Q: The target is a phosphoesterase from Planctomycetota: MKIGIIADTHDNIIAIQKAVYFFNTQDLQYVIHAGDYVAPFSLKEFMKVKTKFVGVFGNNDGERKGLLSVCKNIHEPPYDILLGGKHIVVTHMLDCLSKRSKMNTDIIISAHTHIPEIKKENPVYINPGECCGWLHGRSTVAVLDLEVSRAEIIDLSNVSPDIM

The starting minibinder is: SESKEFKMKLKRMQNLSENYEKYGIDKDWLKRQLERFYDELQYHYKREKKKGNPSYLYLEKAIKIVEKMLKKQ

Predicted structure:
Amino acid sequence: MKIGIIADTHDNIIAIQKAVYFFNTQDLQYVIHAGDYVAPFSLKEFMKVKTKFVGVFGNNDGERKGLLSVCKNIHEPPYDILLGGKHIVVTHMLDCLSKRSKMNTDIIISAHTHIPEIKKENPVYINPGECCGWLHGRSTVAVLDLEVSRAEIIDLSNVSPDIM
Amino acid sequence: SESKEFKMKLKRMQNLSENYEKYGIDKDWLKRQLERFYDELQYHYKREKKKGNPSYLYLEKAIKIVEKMLKKQ
Repeated sequence: MKIGIIADTHDNIIAIQKAVYFFNTQDLQYVIHAGDYVAPFSLKEFMKVKTKFVGVFGNNDGERKGLLSVCKNIHEPPYDILLGGKHIVVTHMLDCLSKRSKMNTDIIISAHTHIPEIKKENPVYINPGECCGWLHGRSTVAVLDLEVSRAEIIDLSNVSPDIM
Repeated sequence: SESKEFKMKLKRMQNLSENYEKYGIDKDWLKRQLERFYDELQYHYKREKKKGNPSYLYLEKAIKIVEKMLKKQ
């Protein structure tokens, strides 16, 4: 089971389109968005991904009713999900997780820093970085293979949606 | 820092202003976003300038950019 992980899209339509194109070329079972969509119009663009979606709200997601009108499957962090036999906690701000939320968890997905990071600890920590690429100049997403517990950061500058 | 945050917010506003027609963004909604950001910039500019913090120079430039975007609306 392979999962797409994205966060901090911040209404960057071009970056969102690249992410959707990339995810739709992957054999994914789920896509997880760890927050900071910001506005409903850009979430509509992201919902062109063909895979099952779950998300959490970030600190910049004030238009919650509008976001929920586009996609019902967005939750307050932390959000617990069982995928491929793995316990996954999705949050936006890692510092908001309690010690109890980290116990008995296989994978923690976070965002907010805009810095992509994979820490191969117990639990494994994954931050996909910023899809928008505006804070640190590098637009990224992540892919997680749950069968082998392997994650990879994908630089979207290497993805070209010019065919589409 | 606050300077990095305002830089990112400015890039978001420029992107929305340049692309609103292409992506079907409501022009009145965009204007309200620009006005809110302008007010936020003005508040922080006045505060940082009064303190003598060099960040007010960036805020002054950001205000001028947003003023131009508002005139086009």

A: All structures and binding effects discussed here are predicted rather than measured.

Q: What does Y23V+Q33N do to the binder?

A: Predicted affinity falls relative to the starting design, our template. Binder Y23 rests against target I13, while Q33 only grazes target E63. Valine may be too short to reach I13, but the variant has no reliable pose to confirm this.

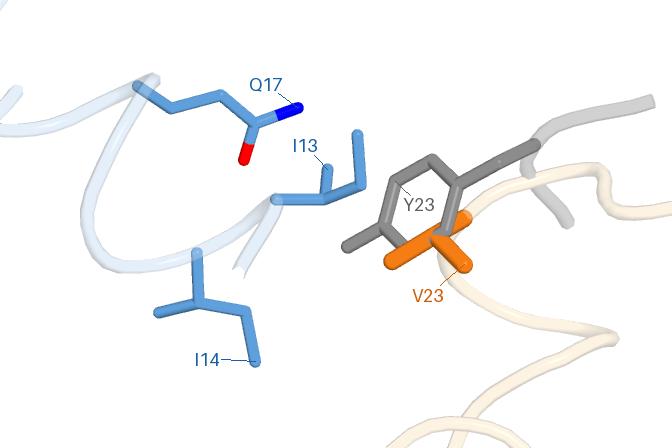
Y23V near target I13, I14 and Q17, with the old side chain gray, the new one orange and target residues blue. Throughout, dashed lines are the polar contacts of just the one model drawn; the text counts only contacts that most of the models share.

Q: What about Y23K+I25Q?

A: Predicted binding is much weaker. Y23 and the loop residue I25 cover target I13 and F41, respectively. Polar replacements probably suit these hydrophobic partners poorly, though the new contacts are uncertain.

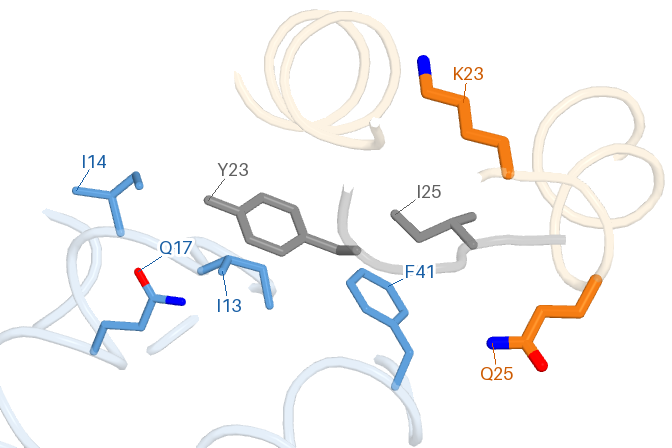
Y23K+I25Q laid onto the template's pose, beside target I13, I14, Q17 and F41.

Q: And K11R+R12K, in the first helix?

A: It ranks far worse, with no dependable pose. K11 lies against target W134, while R12 touches target V38 and W134 and forms a salt bridge with D11. Both mutations preserve positive charge, so charge alone seems insufficient.

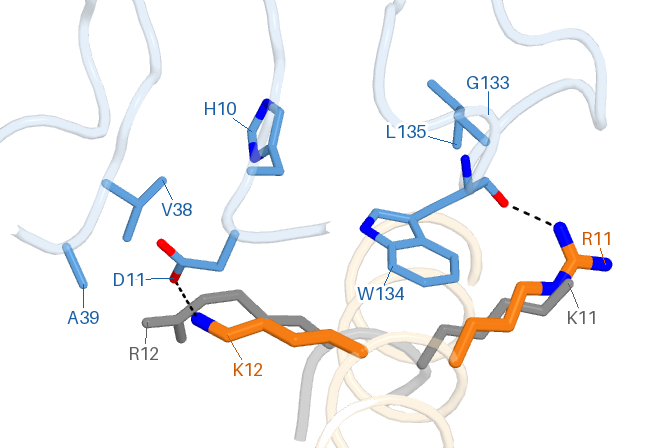
K11R+R12K near target D11, V38 and W134.

Q: How does R12M+I25E fare?

A: Predicted affinity falls sharply. Methionine cannot form the salt bridge to target D11, and glutamate would bring a charge beside target F41. Either could explain the loss.

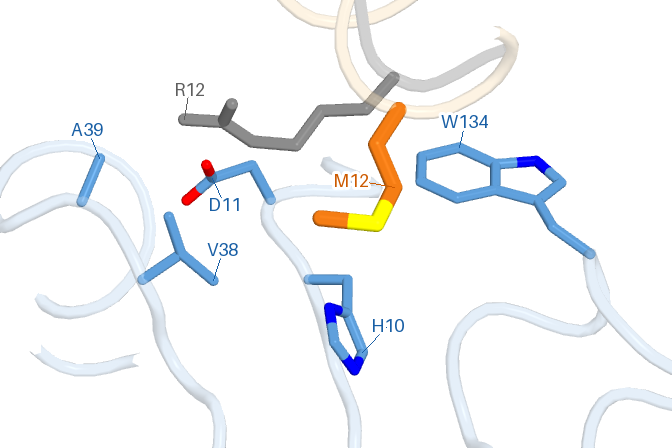
R12M beside target D11, V38 and W134.

Q: What happens with R12F+N15F?

A: This variant ranks far worse and cannot be placed reliably. Both original residues contact target W134. Phenylalanines could in principle pack against that ring, but neither replaces arginine's pairing with target D11. The separate effect of N15F is unresolved here.

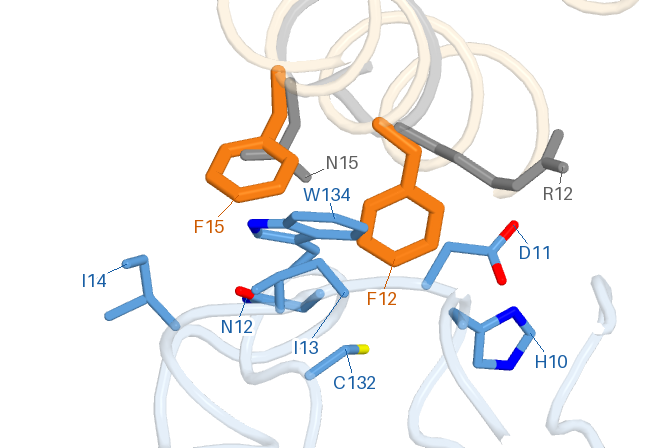
R12F+N15F laid onto the template's pose, near target D11, I13, I14 and W134.

Q: And K4F+W29I?

A: Predicted binding is far weaker. K4 touches target L135. W29, in the second helix, sits against target A39 and F41 and hydrogen-bonds to E63. Isoleucine lacks both the broad ring and its hydrogen-bond donor, which may contribute.

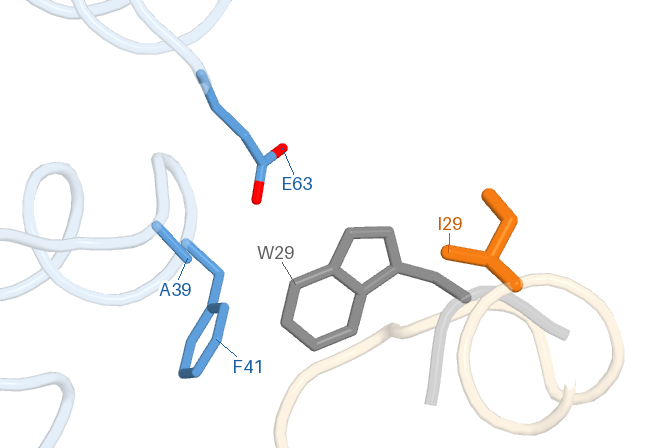
W29I near target A39, F41 and E63.

Q: What does R12L+N15L give?

A: A large fall in predicted affinity. Leucines offer hydrophobic surface for target W134, but no convincing pose emerges. Target D11 again loses its charged partner, a likely cost.

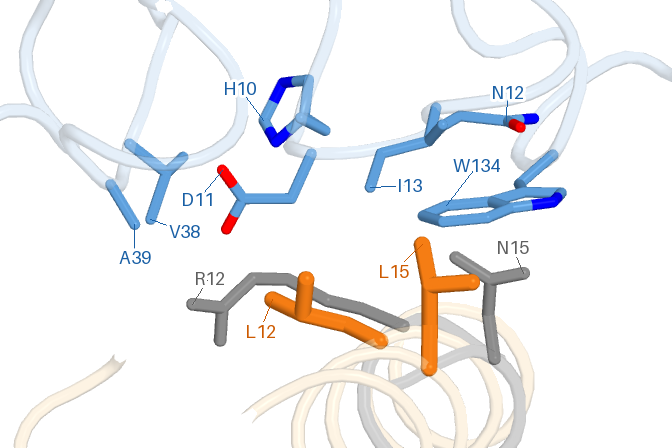
R12L+N15L beside target D11, I13, V38 and W134.

Q: How about R12K+I25E?

A: It ranks far below the template. Lysine may not reproduce the way arginine's flat guanidinium group fits among target D11, V38 and W134. However, I25E also removes a hydrophobic partner of target F41, so the cause is ambiguous.

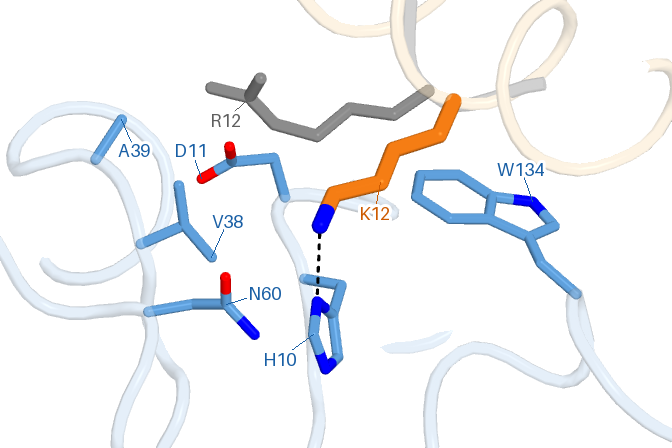
R12K near target D11, V38 and W134.

Q: And K11R+R12Q?

A: Predicted binding is much weaker. Glutamine can hydrogen-bond but has no charge to offer target D11. The repeated losses suggest that R12 is an anchor, although each includes a second mutation, here at another contact with target W134.

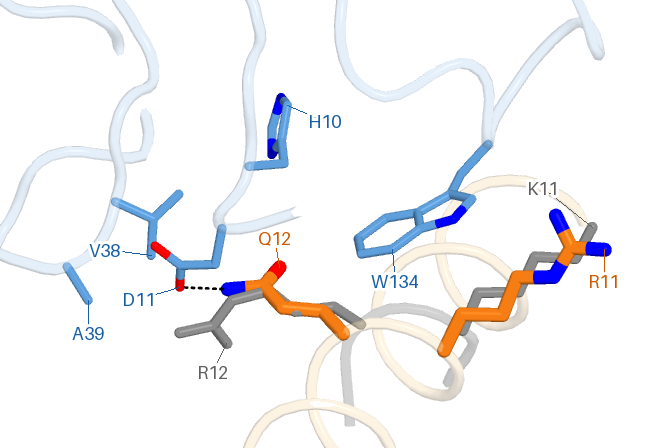
K11R+R12Q beside target D11, V38 and W134.

Q: What about Y23V+I25Y?

A: Predicted affinity falls. Position 23 loses its ring beside target I13, and position 25 gains one beside target F41. The added ring apparently does not compensate, though where it would sit is unclear.

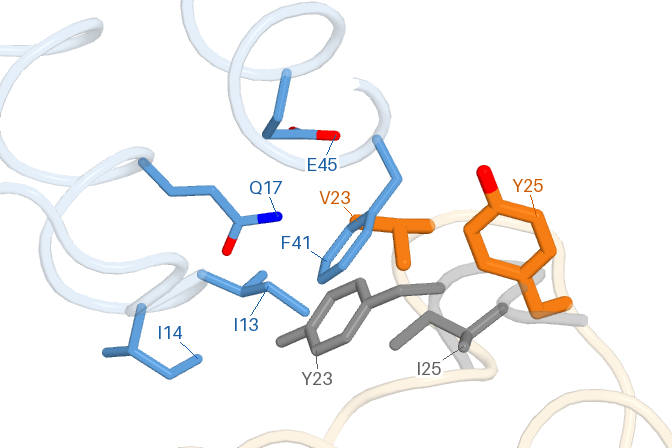
Y23V+I25Y near target I13, Q17 and F41.

Q: How does K4V+W29L compare?

A: It ranks worse, and its placement is uncertain. Both side chains shrink, one facing target L135 and the other target A39 and F41. As with isoleucine, leucine may be an incomplete substitute for tryptophan, but position 4 changes in both variants.

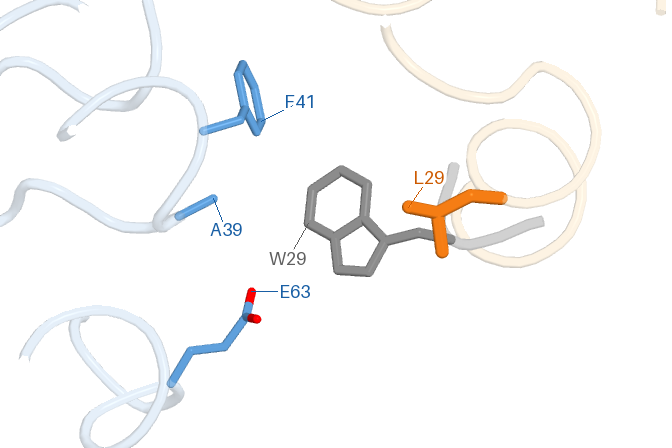
W29L beside target A39, F41 and E63.

Q: And Y38R+H44N, in the second helix?

A: Predicted binding is essentially unchanged, so the template stays. Neither position consistently touches the target before or after, which probably explains the tolerance. Binder Y23 picks up a contact with target F41, without evident benefit.

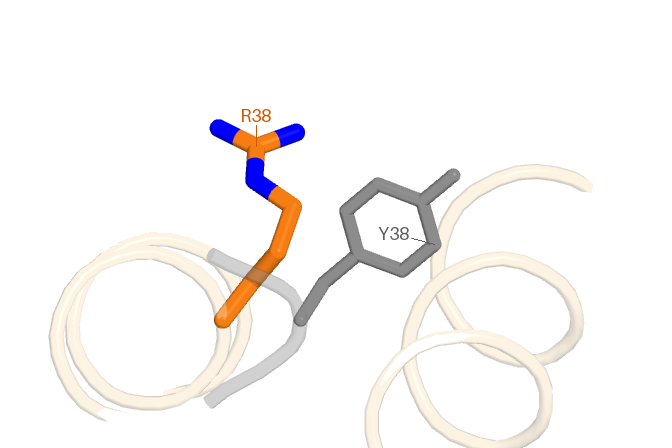
Y38R, with no target residue close enough to be drawn.

Q: What does K4D+M8V do?

A: Predicted affinity rises sharply, and this variant becomes the template. D4 still touches target L135. V8 keeps methionine's contacts with target H10, H114 and L135 but gives up W134. Elsewhere, binder K7 now meets target L135, and Y23 meets target F41.

Compact valine may fit better beside the histidines, and aspartate may favor the start of this lysine-rich helix. Neither mutation can be credited alone.

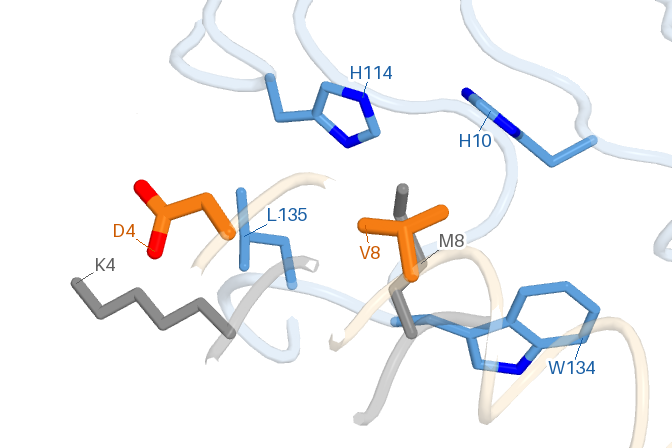
K4D+M8V near target H10, H114, W134 and L135.

Q: On that template, what about E5L+I25L?

A: It ranks about the same and is not carried forward. In the template, E5 hydrogen-bonds to target N59 and N60, which L5 merely brushes. L25 preserves the packing against target F41. Unless the effects cancel, those hydrogen bonds seem dispensable and leucine seems acceptable at 25.

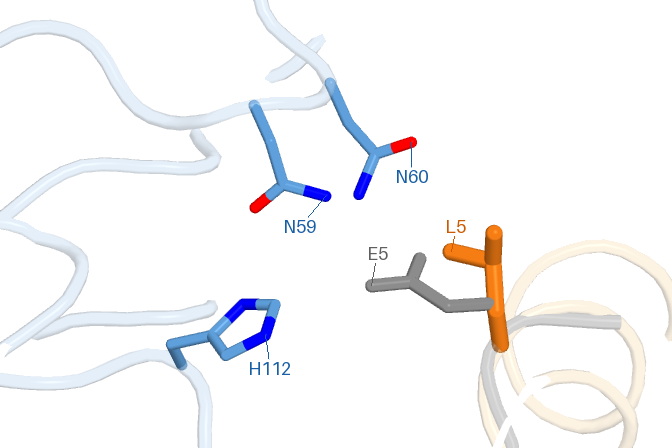
E5L beside target N59, N60 and H112.

Q: And N15F+Q33E?

A: Predicted binding is stronger, making this the new template. Where N15 packs only against target W134, F15 also reaches I13 and I14, plausibly joining these hydrophobic surfaces. Target F41 gains packing from binder W29 and loses it from Y23.

E33 puts a negative charge near target E63, which looks unfavorable. F15 is therefore the likelier source of the gain, although no variant isolates it. Its earlier pairing with R12F may have masked a benefit.

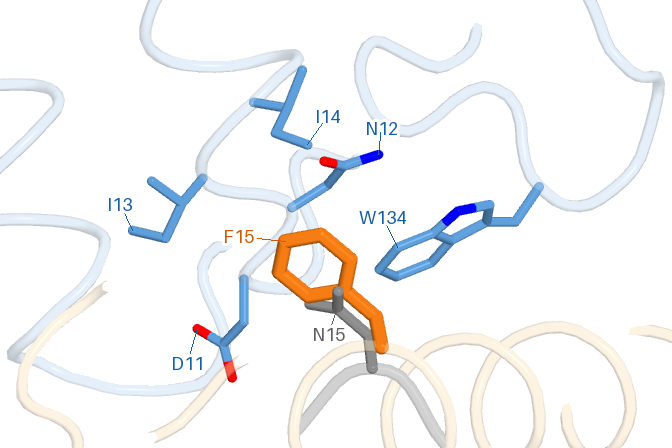
N15F near target I13, I14 and W134.

Q: What happens with E5Q+F15R?

A: Predicted affinity falls. R15 keeps contact with target W134 and adds a hydrogen bond to N12, but loses I13 and I14. Q5 loses the bonds to target N59 and N60. Since E5L+I25L gives those up without apparent cost, the lost hydrophobic packing is the more plausible cause.

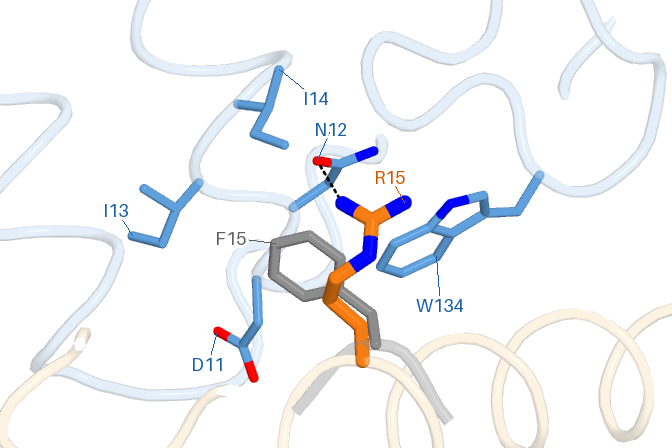
F15R beside target N12, I13, I14 and W134.

Q: How about V8E+R12E?

A: It ranks far worse, with no trustworthy pose. E12 would face target D11 with a like charge in place of a salt bridge. E8 would put another charge where valine nestles against target H10, H114 and L135.

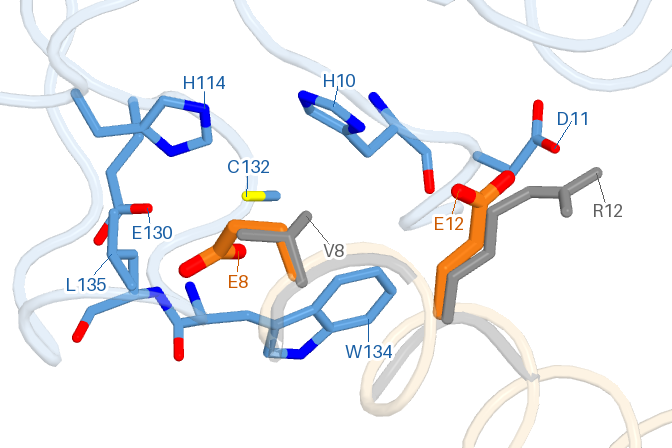
V8E+R12E laid onto the template's pose, near target H10, D11, H114 and W134.

Q: And V8A+L16H?

A: Predicted binding is far weaker. Alanine may underfill the space by target H10, H114 and L135, while histidine is a more polar partner than leucine for target F41. The new contacts are unresolved, but retaining R12 is evidently not enough.

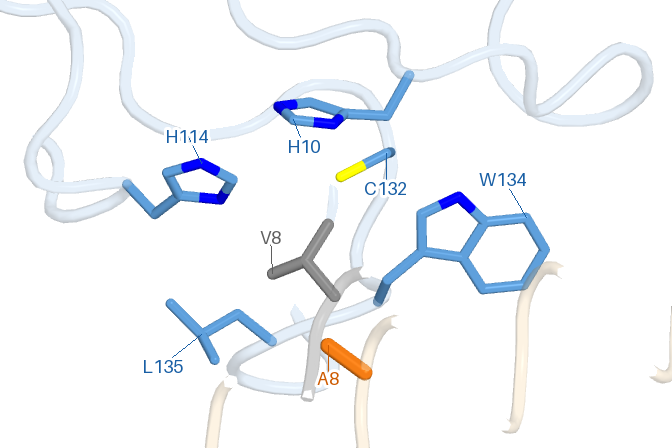
V8A beside target H10, H114 and L135.

Q: Which design ranks best overall?

A: The one carrying K4D+M8V+N15F+Q33E, which ranks far better than the start and has a confidently predicted interface.

Its sequence is: SESDEFKVKLKRMQFLSENYEKYGIDKDWLKRELERFYDELQYHYKREKKKGNPSYLYLEKAIKIVEKMLKKQ

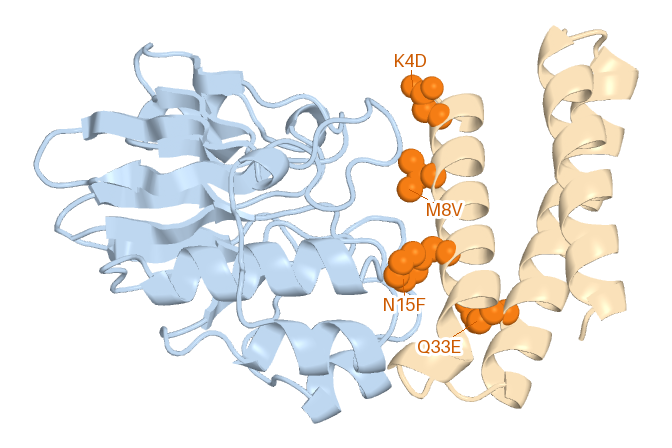
The whole final complex, with the target pale blue, the binder pale orange and side chains that differ from the start as orange spheres.

Q: What does this target want from a binder?

A: The predictions favor a salt bridge surrounded by hydrophobic packing, though paired mutations make each position's role an inference. On the binder's first helix, that means arginine at 12 for target D11, a compact hydrophobic residue such as valine at 8 for target H10, H114 and L135, and phenylalanine at 15 for target I13, I14 and W134. Binder D4 and K7 add packing against target L135, as K11 does against W134.

Around target F41, they favor leucine at binder position 16, isoleucine or leucine at 25 and tryptophan at 29, with tyrosine at 23 covering target I13. Binder positions 5, 38 and 44 appear more forgiving. They disfavor replacing R12, even with lysine, shrinking position 8 to alanine, removing the rings at 15, 23 or 29, and putting polar or charged side chains at 8, 16 or 25.